# Editing a minibinder against a bacterial GIY-YIG protein

The target is a bacterial protein containing a GIY-YIG domain, a fold known from many nucleases. Its site spans helices, strands and loops, mixing lysines and arginines with hydrophobic side chains.

Target sequence: MDKWSVYLVRCSDDSLYTGIALDVERRLEEHREGKRGAKYLRGRSPLELVMSREVGDKGLALKVEIRVKKLSRKAKENLVREPAGLDELVLSCQSAPN

Starting binder, 92 residues: SVEEAREAFEEIAELLKEAIDDGDYEFMLNSAALIIEYMKSSNPTVASLASKFLDVHMEFIKNADLDDEEFEEVRKELLEKIEERREKYLNQ

Here is the predicted structure of the unmutated complex.
Amino acid sequence: MDKWSVYLVRCSDDSLYTGIALDVERRLEEHREGKRGAKYLRGRSPLELVMSREVGDKGLALKVEIRVKKLSRKAKENLVREPAGLDELVLSCQSAPN
Amino acid sequence: SVEEAREAFEEIAELLKEAIDDGDYEFMLNSAALIIEYMKSSNPTVASLASKFLDVHMEFIKNADLDDEEFEEVRKELLEKIEERREKYLNQ
């Protein structure tokens, strides 16, 4: 029914921010507005959505987000080039027991 | 497994410190909610570990020194929501 996505945003300082959302475009707009977005992203405009991929329910998306946040910069750039690479992380998180 | 849960909680703790510095309020709430889900685990060791990590999680949020008036209001709401979810679990 409702599918959460994992996404990467490239900031003006070339940093990459990882997040999750039901509606990535709406979440990105919240970040641009500042008040409801992450403080880190304030002052780092323009923000560019460089990767977005549906994952599943919120719990799964959170597990995947944690894995993506811990990735090296090189590995995050690989996901930007080939978003399907996220699918291996998703499968790993689905097979992990609580 | 217990080992997988412990690794996840330790990773969450590291990411929380970054999230506090970044003012990433949504991650602070969502990661707490994930820990609370582990408190519901049928494995009592995992549930106990999750409870301990939630205490640490809340202490980091309580003690965060963010130069942001908006966060002061959000911190209060965030801590209230986390405690409410914990209380619902304990009262089941």

All structures and outcomes here are computed, and none comes from an assay. Each mutant is built from and compared with the working design, the best so far. Edits always refer to the binder.

## Asp22Leu

What does Asp22Leu do at the end of helix 1? Computed binding holds about level, and Asp22 stays. Both residues rest against target Tyr40 and bond to it backbone to backbone, which needs no particular side chain.

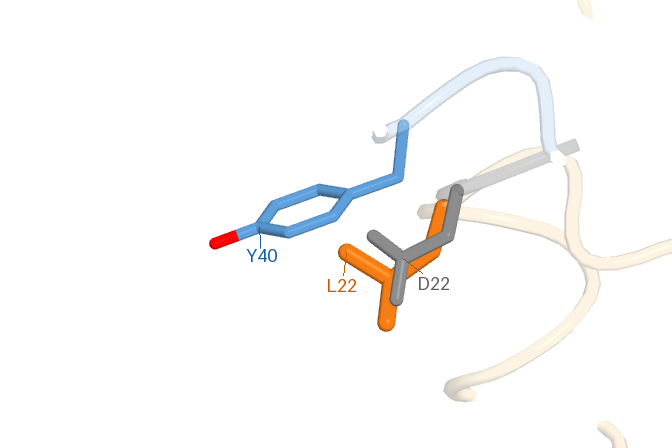
Asp22Leu beside target Tyr40, with the old side chain gray, the new one orange and target residues blue. In every panel, a dashed line is a polar contact in that particular model; some don't hold up in repeat predictions, and the text doesn't count them.

## Leu15Trp

How does Leu15Trp fare in helix 1? Computed binding goes down, so Leu15 remains. Leucine lies against target Ile66, Lys69 and Lys70. Tryptophan loses Ile66, and binder Asp24 loses its salt bridge to target Lys69, suggesting that the bulky ring disturbs the fit.

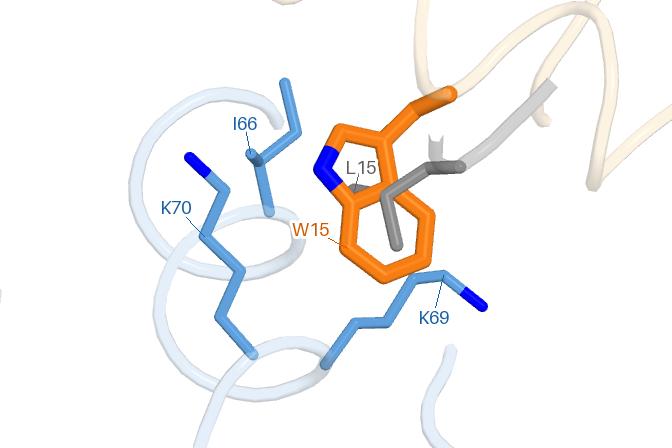
Leu15Trp with target Ile66, Lys69 and Lys70.

## Ala33Leu/Glu70Gln

What follows from Ala33Leu/Glu70Gln? Computed binding goes up, and this mutant becomes the working design. In helix 4, Gln70 trades a salt bridge with target Arg42 for hydrogen bonds to that residue and the target's Gly34 backbone, while leaning on target Lys35. An amide can donate hydrogen bonds, unlike a carboxylate. Leu33 in helix 2 newly grazes target Lys58, so either edit could contribute.

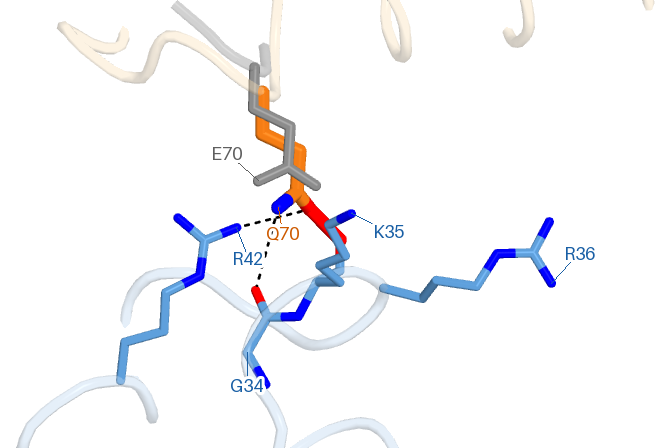
Glu70Gln with target Gly34, Lys35, Arg36 and Arg42.

## Phe27Leu

What happens with Phe27Leu in helix 2? Computed binding goes down sharply, and Phe27 is retained. The ring covers target Glu65, Ile66 and Lys69, whereas leucine reaches only Lys69. This patch seems to need a broad nonpolar surface.

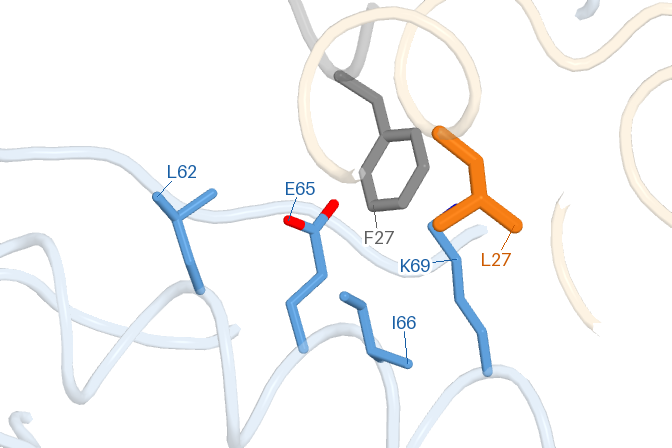
Phe27Leu with target Leu62, Glu65, Ile66 and Lys69.

## Asp22Thr/Leu33Ala

How does Asp22Thr/Leu33Ala compare? Computed binding goes down, and both edits are dropped. Thr22 preserves the backbone bonds to target Lys39 and Tyr40, while Ala33 gives up the light touch on target Lys58. Losing leucine may matter, but neither edit is isolated.

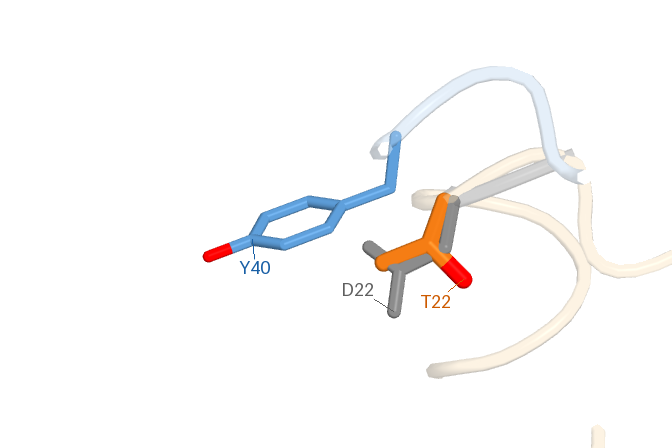
Asp22Thr beside target Tyr40.

## Glu14Asn/Ser31Asp/Gln70Glu

What comes of Glu14Asn/Ser31Asp/Gln70Glu? The working design stands, as computed binding goes down. Asn14 forfeits a salt bridge to target Lys70, and Asp31 puts a charge beside hydrophobic target Ile66. Glu70 regains the bridge to target Arg42 but loses the bond to target Gly34. Any of these could be costly.

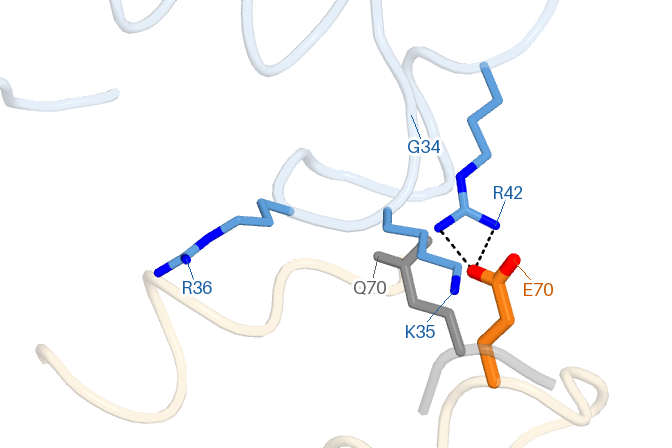
Gln70Glu with target Gly34, Lys35, Arg36 and Arg42.

## Glu11Asp/Leu15Ile/Phe27Gln

Where does Glu11Asp/Leu15Ile/Phe27Gln lead? Computed binding goes down, and nothing is kept. Asp11 gains a salt bridge to target Lys70, which Ile15 no longer touches. Gln27 replaces the ring's broad contact with a hydrogen bond to target Glu65. The new polar contacts apparently cannot repay the lost packing.

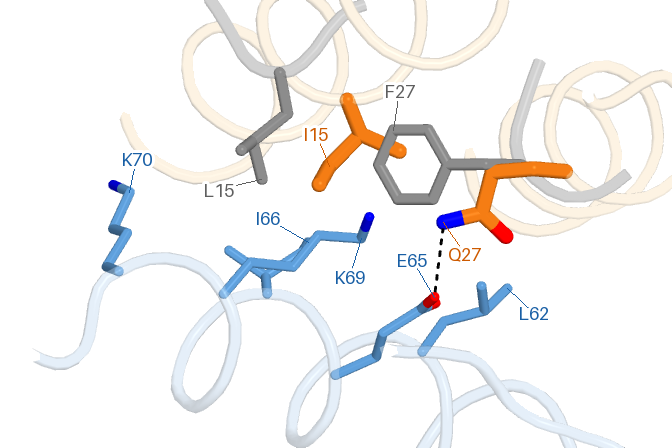
Phe27Gln and Leu15Ile with target Leu62, Glu65, Ile66, Lys69 and Lys70.

## Asp22Glu

What is the effect of Asp22Glu? Computed binding is essentially unchanged, so Asp22 stays. The longer acid still meets target Tyr40 and keeps the backbone bonds to it and to Lys39.

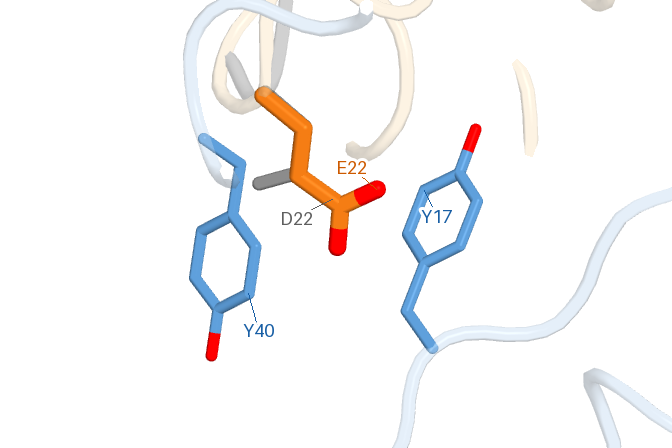
Asp22Glu with target Tyr17 and Tyr40.

## Glu4Leu/Glu26Asp/Ala32Gly

How does Glu4Leu/Glu26Asp/Ala32Gly fare? Computed binding goes up, and all these edits join the working design. Leu4, early in helix 1, gains a nonpolar contact with target Pro97. In helix 2, the shorter Asp26 keeps the salt bridge to target Arg27, while position 32 has no lasting target contact either way. The credit cannot be divided.

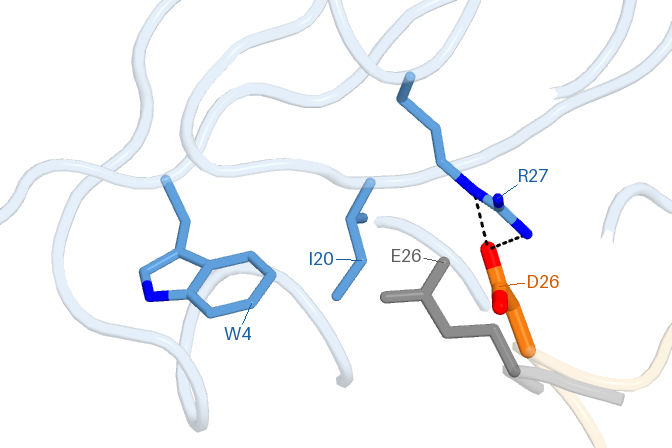
Glu26Asp with target Trp4, Ile20 and Arg27.

## Asp22Leu/Gly23Met/Gln70Glu

What does Asp22Leu/Gly23Met/Gln70Glu do? Computed binding goes down, and the mutant is set aside. Leu22 keeps its contacts. Met23, in the loop after helix 1, leans on target Lys39, and binder Asp67 loses its hydrogen bond to that lysine. Glu70 swaps bonds to the target's Gly34 and Arg36 backbone for a salt bridge with Arg42.

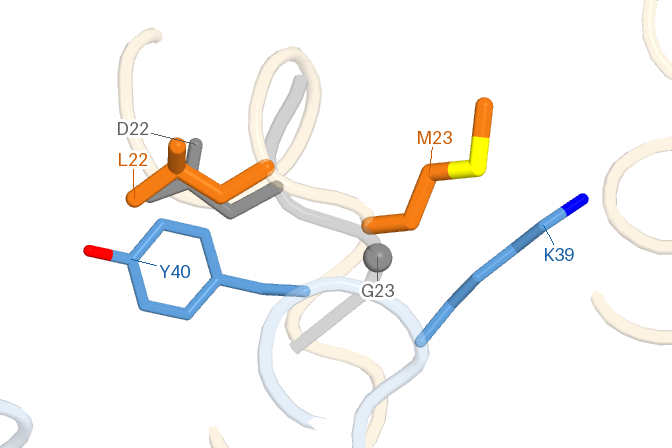
Asp22Leu and Gly23Met with target Lys39 and Tyr40.

## Gly23Met/Gln70Glu

And Gly23Met/Gln70Glu as a pair? Again computed binding goes down, and neither is adopted, so the previous drop did not require Leu22. Glu70 bridges to target Lys39 and Arg42, but its bonds to the target backbone disappear, as does binder Asp67's bond to Lys39.

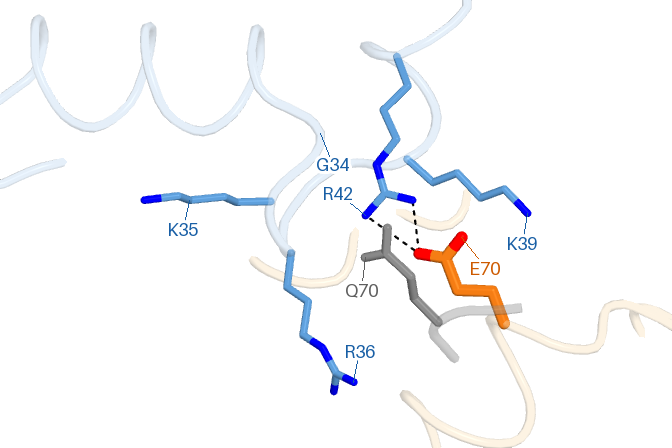
Gln70Glu with target Gly34, Lys35, Arg36, Lys39 and Arg42.

## Asp24Ser/Glu77Val

What follows from Asp24Ser/Glu77Val? Computed binding goes down steeply, and both acids stay. Ser24, in the loop before helix 2, still hydrogen-bonds to target Tyr17 but loses the salt bridge to target Lys69. Val77 in helix 4 loses the bridge to target Arg36, and binder Gln70 releases the target backbone. Removing acids from this basic surface is a plausible cause.

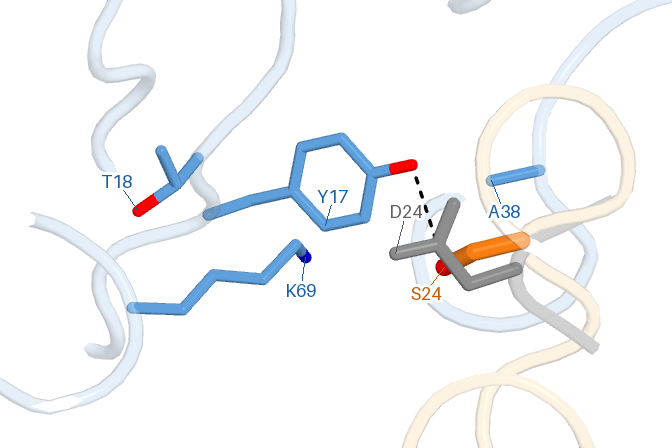
Asp24Ser with target Tyr17, Thr18, Ala38 and Lys69.

## Gly23Met

What does Gly23Met do alone? Computed binding goes down by a wide margin, so Gly23 remains. Methionine touches target Lys39 but loses the backbone bond to it, and binder Asp67 and Gln70 lose hydrogen bonds too. Every Met23 mutant rearranges contacts around this lysine, suggesting crowding. This edit could account for the earlier drops without any harm from Glu70.

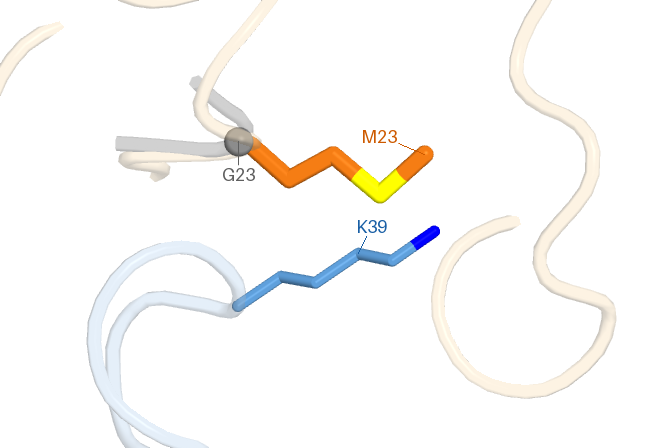
Gly23Met beside target Lys39.

## Asp22Leu

How does Asp22Leu behave in the present working design? Computed binding hardly moves, and Asp22 is kept. The contacts with target Tyr40 persist, consistent with the backbone mattering more than the charge.

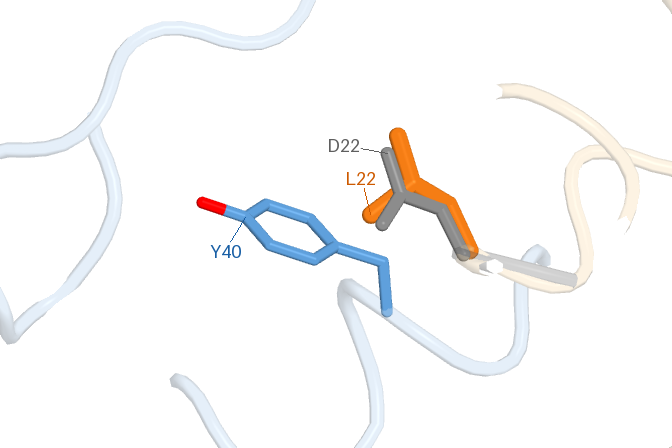
Asp22Leu beside target Tyr40.

## Leu15Tyr

What comes of Leu15Tyr? Leucine stays, because computed binding goes down. Tyrosine still meets target Ile66, Lys69 and Lys70, but binder Glu11 takes over Glu14's bridge to Lys70, and binder Phe27 leaves target Glu65. The larger ring may displace its neighbors.

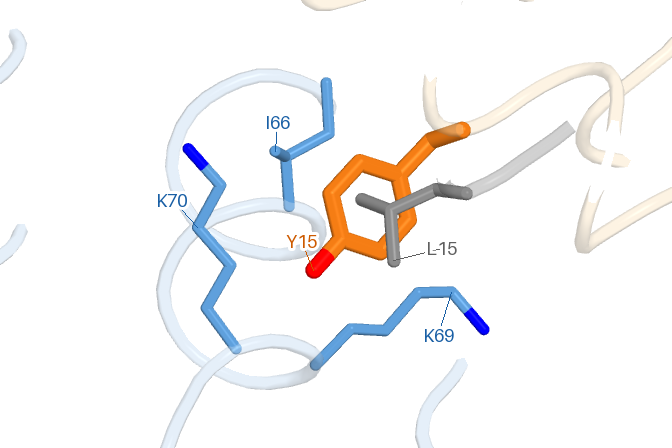
Leu15Tyr with target Ile66, Lys69 and Lys70.

## Ile12Val/Asp24Ala/Leu66Gly

How does Ile12Val/Asp24Ala/Leu66Gly compare? Computed binding goes down heavily, and the edits are discarded. Ala24 loses both the hydrogen bond to target Tyr17 and the bridge to target Lys69. Val12 only brushes target Ile66, and the binder's loop residue Gly66 no longer reaches target Lys39. Both large drops involving position 24 implicate its acid, though neither isolates it.

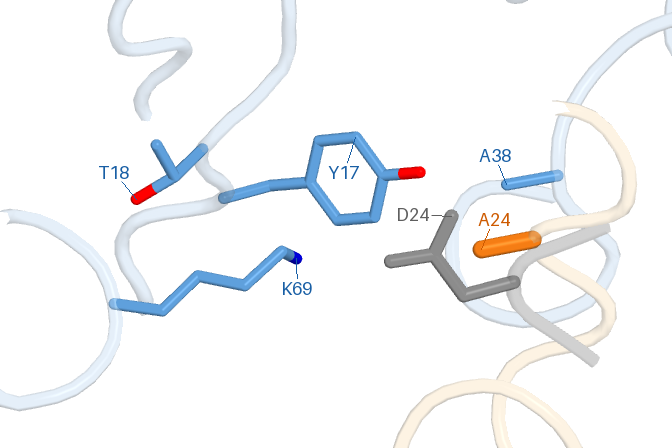
Asp24Ala with target Tyr17, Thr18, Ala38 and Lys69.

## Leu15Arg

What happens with Leu15Arg? Computed binding goes down, leaving Leu15 in place. Arginine abandons target Ile66 and Lys70 and brings positive charge near target Lys69. Together with the aromatic mutants, this suggests a preference for a medium-sized nonpolar side chain.

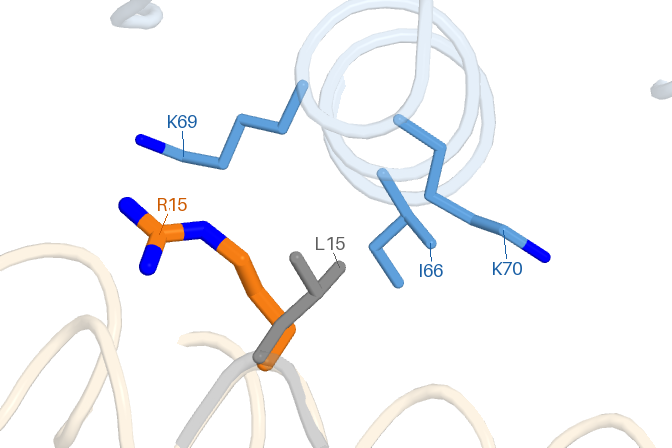
Leu15Arg with target Ile66, Lys69 and Lys70.

## Gly23Glu/Leu34Asp

Where does Gly23Glu/Leu34Asp lead? Computed binding goes down drastically, and neither edit is kept. The complex cannot be modelled reliably, so the new contacts are unknown. Leu34 in helix 2 had rested against target Leu62 and Lys63, where burying an acid could be costly, and Glu23 might crowd the loop.

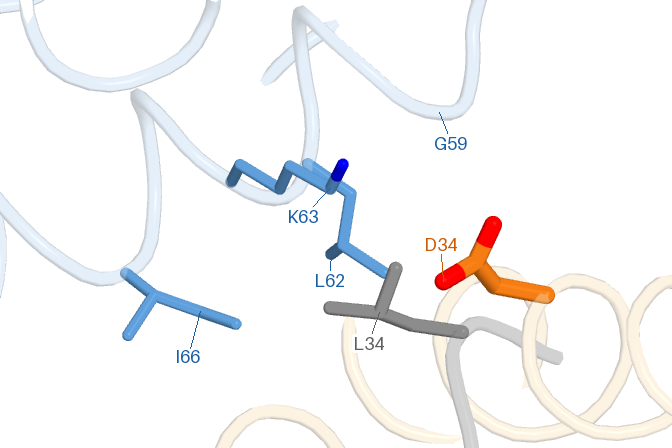
Leu34Asp with target Gly59, Leu62, Lys63 and Ile66.

## Asn30Gly

What is the effect of Asn30Gly in helix 2? Computed binding goes up, and Gly30 enters the working design. Asparagine lay against target Leu62, which glycine only skims. The contacts do not explain the gain, though removing a polar group beside a hydrophobic residue might help.

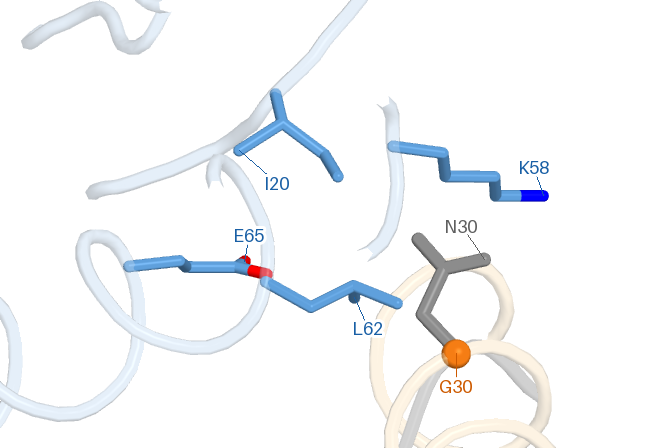
Asn30Gly with target Ile20, Lys58, Leu62 and Glu65.

## The resulting design

The best design carries Glu4Leu/Glu26Asp/Asn30Gly/Ala32Gly/Ala33Leu/Glu70Gln. Its computed binding is far above that of the start, and its interface is predicted with confidence.

Final sequence: SVELAREAFEEIAELLKEAIDDGDYDFMLGSGLLIIEYMKSSNPTVASLASKFLDVHMEFIKNADLDDEQFEEVRKELLEKIEERREKYLNQ

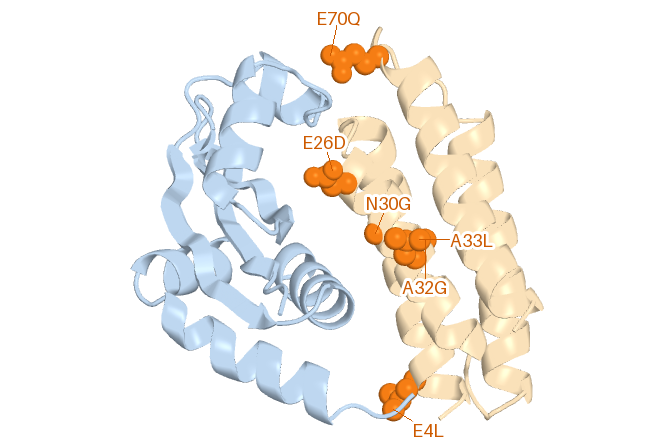
The final complex, with the target pale blue, the binder pale orange and side chains that differ from the start as orange spheres.

## What this target wants

The predictions favor a nonpolar center, with binder Ile12, Leu15, Phe27 and Leu34 covering the target helix from Leu62 to Lys70. Single edits support leucine at 15, the aromatic ring at 27, and glycine at 23 and 30. Position 22 bonds through its backbone and tolerates leucine or glutamate.

Around this center, the favored design pairs binder acids with target bases: Glu14 with Lys70, Asp24 with Lys69, Asp26 with Arg27, Asp68 with Arg42 and Glu77 with Arg36. Binder Asp24 also bonds to target Tyr17, and binder Gln70 to the target's loop backbone. The evidence for these polar choices comes from combined edits or contacts alone.

The predictions argue against bulk or positive charge at binder position 15, a smaller side chain at 27 and a long one at 23. Less certainly, they disfavor an acid at 34 and removing the acids at 24 and 77.